Notebook on a nanobody against an SRPBCC domain-containing protein from Microbacterium

A glutamate in a strand of the target is the most distinctive residue of this site: a negative charge set among mostly greasy neighbours, and a run of the nanobody's third loop (CDR3) lines up along it. The target is an SRPBCC domain-containing protein from Microbacterium. Every structure and every binding effect described here is computed; none has been measured.

Target sequence: MNDAGHGGVFALTGSFTIPLDLTAPPEQVWRLFAELPLRRTWVRMPGPSSTVTHELDFRAGGEERLSNTFVSGDIREHLQNRTTFLDIVPNERIISTYTAVVAGSLRWVSLVTVDLTAAGGGTRLGWTEQYSFANLGTPDGSDDVKHLVGGTRLRLNGLVAACSALDRGV
Starting nanobody, the first baseline: EVQLVESGGGLVQPGGSLRLSCAASDYPLALYIVGWYRQAPGKGREFVAAIGLDGSTKYADSVKGRFTISRDNSKNTVYLQMNSLRAEDTAVYYCAAKYFQSLRARYWGQGTQVTVSS

That glutamate is Glu77 of the target. In the starting model, the side chain of binder Ser102 hydrogen-bonds to it, and so do the backbones of binder Leu103, Arg104 and Ala105. Around it, binder Tyr99 sits on target Pro46, Phe70 and Leu79, and binder Gln101 hydrogen-bonds to target Asn81. Along the target's helices, binder Leu53 and Phe100 meet His147, and binder Lys58 forms a salt bridge with Asp143.

The first variant carries Tyr27→Gly in CDR1 with Arg104→Ser and Arg106→Val in CDR3. Tyr27 rests on target Gly47 and hydrogen-bonds to its backbone, Arg104 packs against Ile75, and Arg106 reaches Ser72 through its backbone alone. Next to the baseline, this variant is predicted to bind the target worse, so the baseline stands. The model does not settle on a reliable placement, so no new contacts can be read. Glycine has no side chain to replace the tyrosine's contacts, which may contribute, but the three substitutions cannot be separated.

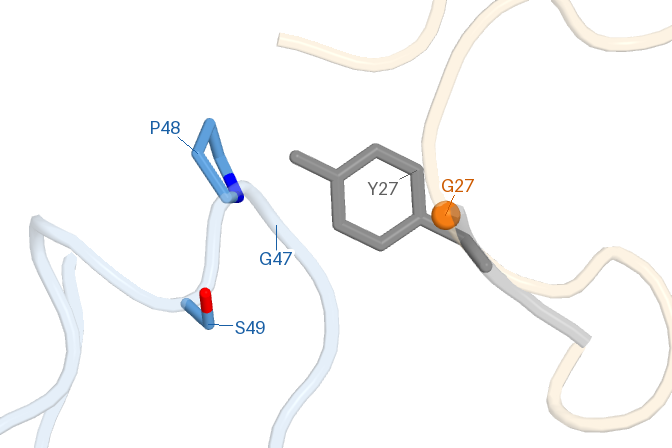
Close-up of Tyr27→Gly on the binder, with target Gly47, Pro48 and Ser49; the old side chain is gray, the new one orange and the target's residues blue. The close-ups each come from a single predicted structure, whose polar contacts are dashed; the text goes by what most predictions agree on, which may be fewer bonds.

Next come Ala30→Ser in CDR1, where the alanine touches target Leu154, and Tyr99→Asp in CDR3, where the tyrosine covers Pro46, Phe70 and Leu79. Predicted affinity for the target: maintained, with the baseline unchanged. Ser30 hardly reaches Leu154, and Asp99 keeps Pro46 and Phe70 but loses Leu79. Binder Phe100 shifts from Gly151 towards Trp108, Phe133 and Asp144, and these new contacts may offset the lost packing.

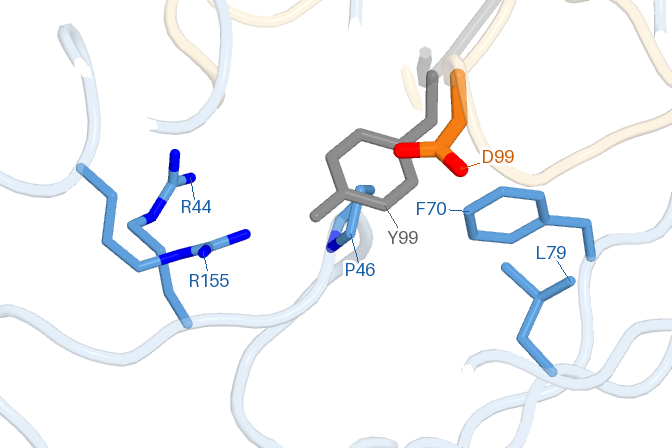
Close-up of Tyr99→Asp on the binder, with target Arg44, Pro46, Phe70, Leu79 and Arg155.

The following variant pairs Leu53→Arg in CDR2 with Ala105→Leu in CDR3. Leu53 packs on target His147; Ala105 lies against Glu77 and hydrogen-bonds to it through its backbone. If tested, the pair is expected to come out level with the baseline, which is kept. Arg53 leaves His147 for Gly151. Leu105 keeps its backbone bond and spreads over Phe70, Val71, Ser72, Ile75, Arg76 and Glu77. The contacts do not explain why so much added surface brings no predicted gain.

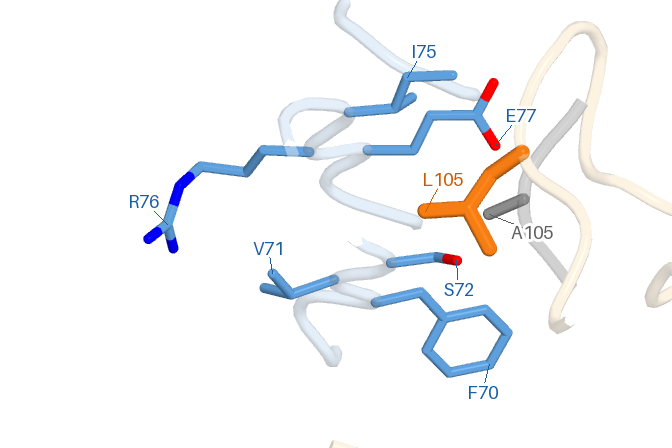
Close-up of Ala105→Leu on the binder, with target Phe70, Val71, Ser72, Ile75, Arg76 and Glu77.

Leu53 changes again, this time to Phe, together with Ser102→Arg. The leucine's partner is target His147, and the serine's is Glu77, through a hydrogen bond. Next to the baseline, the variant is predicted to bind equally well, and it is not carried forward. Phe53 extends over His147, Gly150, Gly151 and Leu154. Arg102 forms a salt bridge with Glu77, as opposite charges should, and also hydrogen-bonds to Asn68. Elsewhere, binder Ala30 loses Leu154 and the backbone of binder Arg106 loses Ser72, which may cancel the benefit.

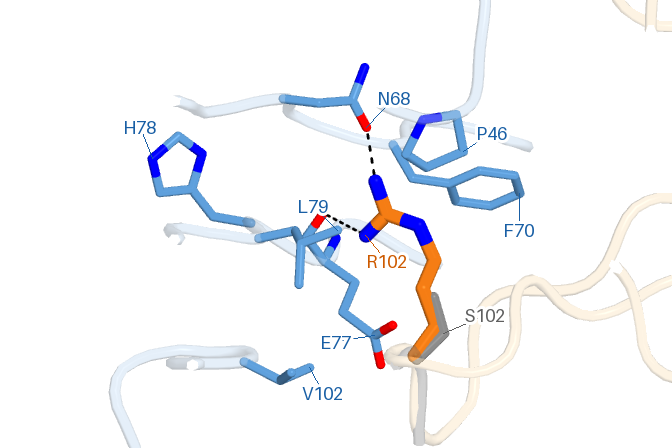
Close-up of Ser102→Arg on the binder, with target Pro46, Asn68, Phe70, Glu77, His78, Leu79 and Val102.

Pro28→Phe is a single substitution in CDR1, where the proline makes only glancing contact with target Arg44. Predicted affinity: maintained, and the baseline stays. Phe28 now packs on Arg44, but one added contact with a charged residue is perhaps too little to matter.

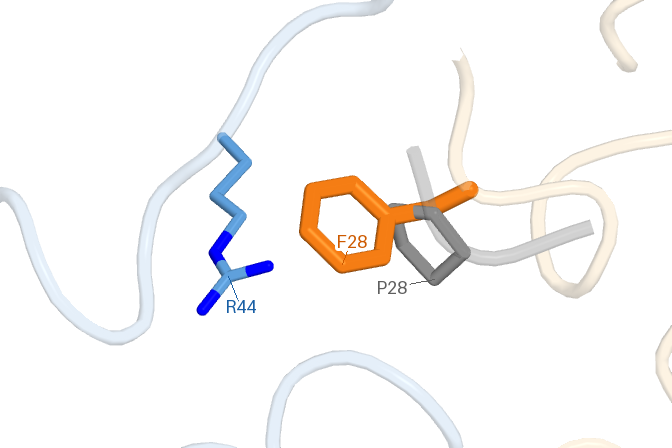
Close-up of Pro28→Phe on the binder, with target Arg44.

Three substitutions follow together: Tyr27→Trp, Tyr32→Phe and Leu103→Met. Tyr27 holds target Gly47, Tyr32 grazes Pro46 and Gly47, and Leu103 packs on Val102 and Arg107 while its backbone bonds to Glu77. If tested, this variant should, by prediction, be level with the baseline, which remains in place. Trp27 moves onto Arg44, Met45 and Pro46, Phe32 packs on Pro46, and Met103 keeps its old contacts while adding Asn135 and Gly137. Binder Phe100 loses Leu148, a possible offset, though the contacts do not settle the matter.

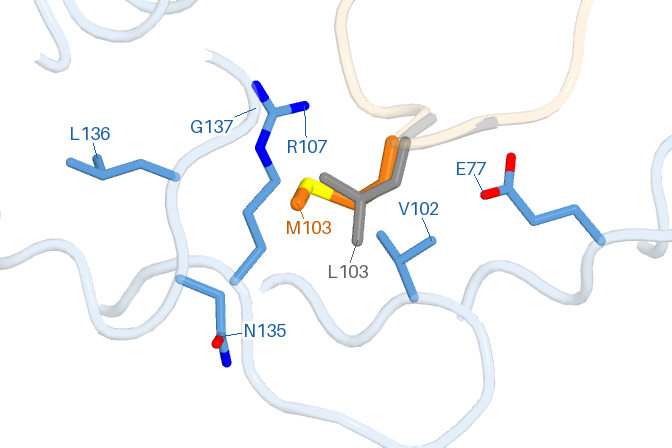
Close-up of Leu103→Met on the binder, with target Glu77, Val102, Arg107, Asn135, Leu136 and Gly137.

Gln101→Met and Leu103→Pro sit close together in CDR3. Gln101 hydrogen-bonds to target Asn81, packs on Trp108 and bonds to Arg107 through its backbone; Leu103 makes the contacts already described. Next to the baseline, the pair is predicted to bind worse and is dropped. No dependable pose emerges. Methionine cannot replace glutamine's polar bond to Asn81, a likely part of the problem, but proline's share is not isolated.

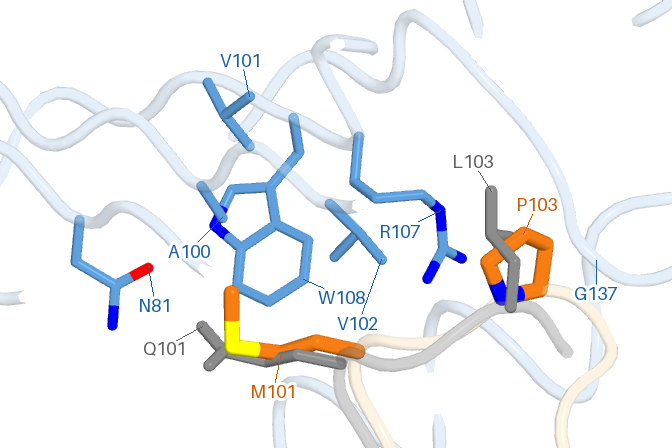
Close-up of Gln101→Met and Leu103→Pro on the binder, with target Asn81, Ala100, Val101, Val102, Arg107, Trp108 and Gly137.

Ala30→Ser returns, now with Ser102→Gly. The alanine touches target Leu154, and the serine hydrogen-bonds to Glu77. Predicted affinity: worsened, so the baseline is retained. Again the model gives no trustworthy pose. Glycine has no side chain to bond with Glu77, which makes it the likelier culprit, since Ser30 was also present in a variant predicted to hold level.

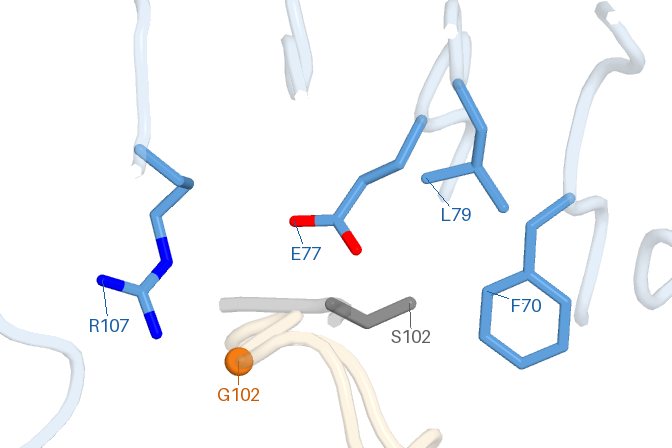
Close-up of Ser102→Gly on the binder, with target Phe70, Glu77, Leu79 and Arg107.

Tyr107→Asn stands alone at the end of CDR3, where the tyrosine packs on target Phe70. If tested, it should, by prediction, come out ahead of the baseline, and it becomes the new baseline. Asn107 has no lasting contact with the target, so the gain belongs to this substitution but the contacts do not explain it.

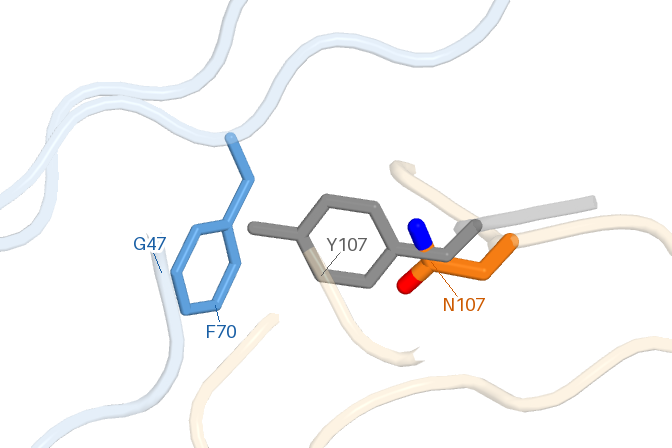
Close-up of Tyr107→Asn on the binder, with target Gly47 and Phe70.

On that baseline, Phe100→Tyr is combined with Leu103→Phe. Phe100 packs on target His147 and Gly151, with a backbone bond to Arg107; Leu103 packs on Val102 and Arg107, with its backbone bond to Glu77. Next to the baseline, this variant is predicted to bind better, and both changes are carried forward. Tyr100 repeats the old contacts. Phe103 keeps its own and adds Asn135, Leu136 and Gly137, so its larger ring probably helps, though the two were not tried apart. One blemish appears: binder Lys98 now lies near Arg107, a like charge.

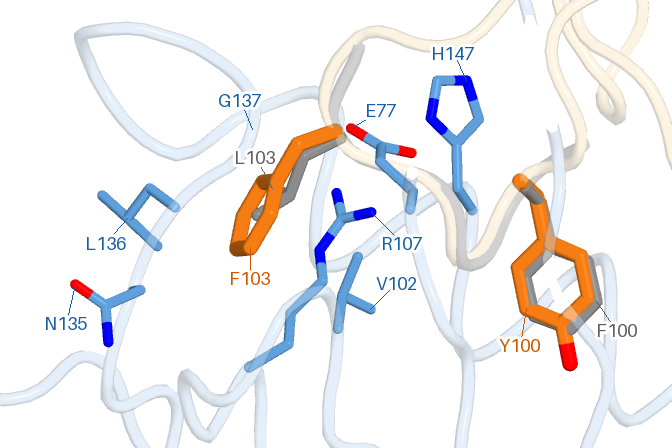
Close-up of Leu103→Phe and Phe100→Tyr on the binder, with target Glu77, Val102, Arg107, Asn135, Leu136, Gly137 and His147.

Tyr27→Asp, Tyr99→Leu and Ala105→Met arrive together. In this baseline, Tyr27 packs on target Arg44, Met45 and Pro46 and bonds to the backbone of Arg44; Tyr99 covers Pro46, Phe70 and Leu79; Ala105 meets Glu77 with both packing and a backbone bond. Predicted affinity: far worse, and the baseline holds. Asp27 keeps only a bond to the backbone of Gly47, Leu99 keeps only Pro46, and Met105 has no stable contact. Binder Tyr100 also loses its backbone bond to Arg107. The broad loss of packing likely outweighs a few new contacts elsewhere, with no single substitution to blame.

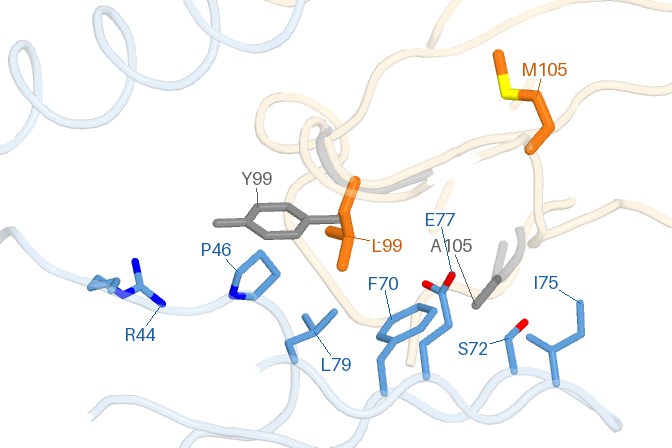
Close-up of Tyr99→Leu and Ala105→Met on the binder, with target Arg44, Pro46, Phe70, Ser72, Ile75, Glu77 and Leu79.

Leu31→Tyr in CDR1 is joined by Arg104→Lys in CDR3. Leu31 packs on target Gly151 and Leu154; Arg104 packs on Ile75 and bonds to Glu77 through its backbone. If tested, the pair is predicted to come out ahead of the baseline, and it replaces it. Tyr31 keeps the packing and adds hydrogen bonds to the backbones of Leu154 and Arg155, which leucine's nonpolar side chain could not make. Lys104 preserves the old contacts, so Tyr31 is the likelier source of the gain, although the pair was not split.

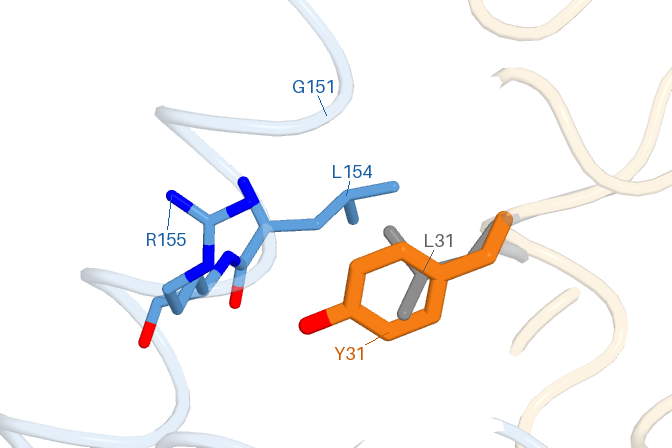
Close-up of Leu31→Tyr on the binder, with target Gly151, Leu154 and Arg155.

Tyr27→Gln, Leu53→Ile and Arg106→Leu are made on this new baseline. Tyr27 lies on target Arg44, Met45 and Pro46, Leu53 on His147, and Arg106 bonds to Ser72 through its backbone only. Next to the baseline, the trio is predicted to bind better, and it is carried forward. Gln27 packs on Pro46 and Gly47 and bonds to the latter's backbone; Ile53 adds Gly150 and Leu154; Leu106 keeps the backbone bond. Asn107 now bonds to the backbone of Val71, while Tyr31 gives up its two hydrogen bonds. Ile53's wider nonpolar contact may help, but credit remains shared.

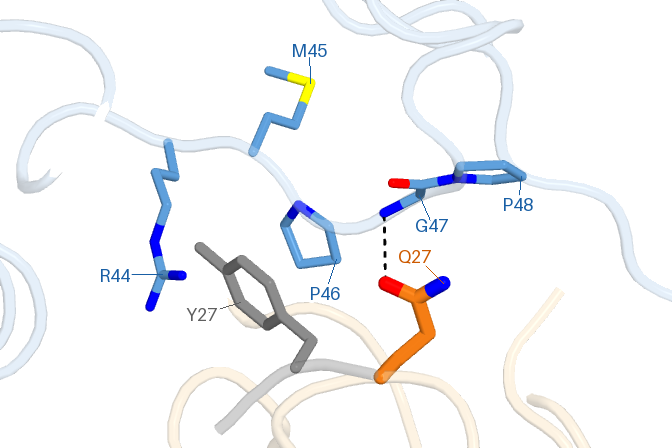
Close-up of Tyr27→Gln on the binder, with target Arg44, Met45, Pro46, Gly47 and Pro48.

Leu106→Ile is a lone substitution at a position that meets target Ser72 only through its backbone. Predicted affinity: maintained, with the baseline unchanged. Ile106 makes the same backbone bond, which fits a side chain of similar size and greasiness that touches nothing on the target.

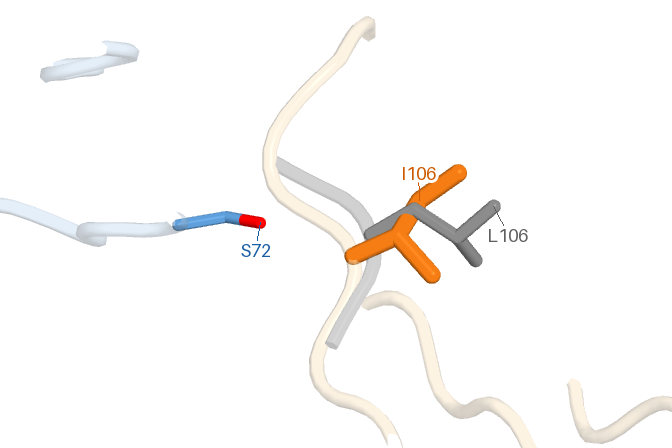
Close-up of Leu106→Ile on the binder, with target Ser72.

Ile53→Ser, Phe103→Gln and Ala105→Met are combined. Ile53 covers target His147, Gly150 and Leu154; Phe103 packs on Val102, Arg107, Asn135, Leu136 and Gly137; Ala105 packs on Phe70; and the backbones of 103 and 105 both bond to Glu77. If tested, this variant is expected to fall far behind the baseline, which stays. The pose is too uncertain to read. Small, polar serine and polar glutamine are poor substitutes for nonpolar side chains, a plausible but unseparated cause.

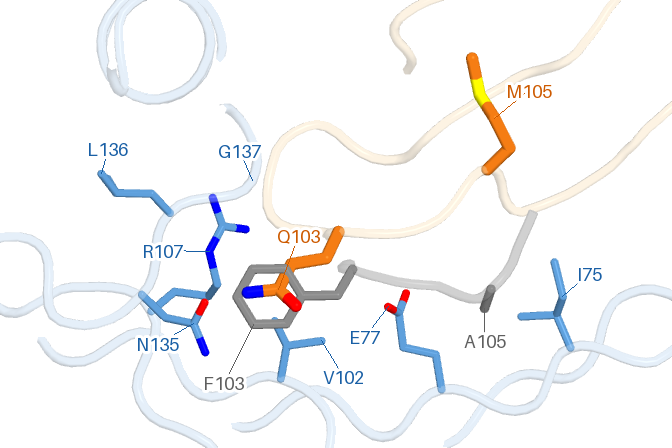
Close-up of Phe103→Gln and Ala105→Met on the binder, with target Ile75, Glu77, Val102, Arg107, Asn135, Leu136 and Gly137.

The best design overall is therefore the baseline that took in Gln27, Ile53 and Leu106, on top of Asn107, Tyr100, Phe103, Tyr31 and Lys104. It is predicted to bind far better than the starting nanobody, through a confidently modelled interface.

Final design: EVQLVESGGGLVQPGGSLRLSCAASDQPLAYYIVGWYRQAPGKGREFVAAIGIDGSTKYADSVKGRFTISRDNSKNTVYLQMNSLRAEDTAVYYCAAKYYQSFKALNWGQGTQVTVSS

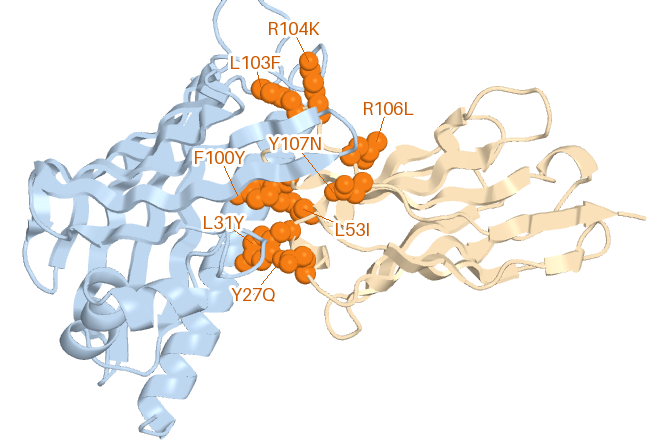
The whole final complex, with the target pale blue, the binder pale orange and the side chains that differ from the start shown as orange spheres.

What the predictions favor is a CDR3 that runs along Glu77, with polar side chains at two points and nonpolar ones beside them. Position 102 wants a partner for Glu77: serine serves, arginine held level in company, and glycine appeared only in a losing pair. Position 101 keeps glutamine for Asn81. Position 103 favors a large nonpolar side chain, phenylalanine above all, while proline and glutamine appeared only in losing combinations. Tyrosine remains the choice at 99, though aspartate was tolerated in one pair. Alanine suits 105; leucine brought no gain there, and methionine appeared only in two variants predicted far worse. At 106, leucine and isoleucine are interchangeable, and at 107 asparagine is favored over tyrosine for reasons the contacts leave open. Against the helices, the predictions favor tyrosine at 31 and isoleucine at 53, with serine at 53 best avoided. At 27, glutamine fits the backbone of Gly47, while glycine and aspartate were seen only in losing company. Lys58, never varied, is worth keeping for its salt bridge with Asp143.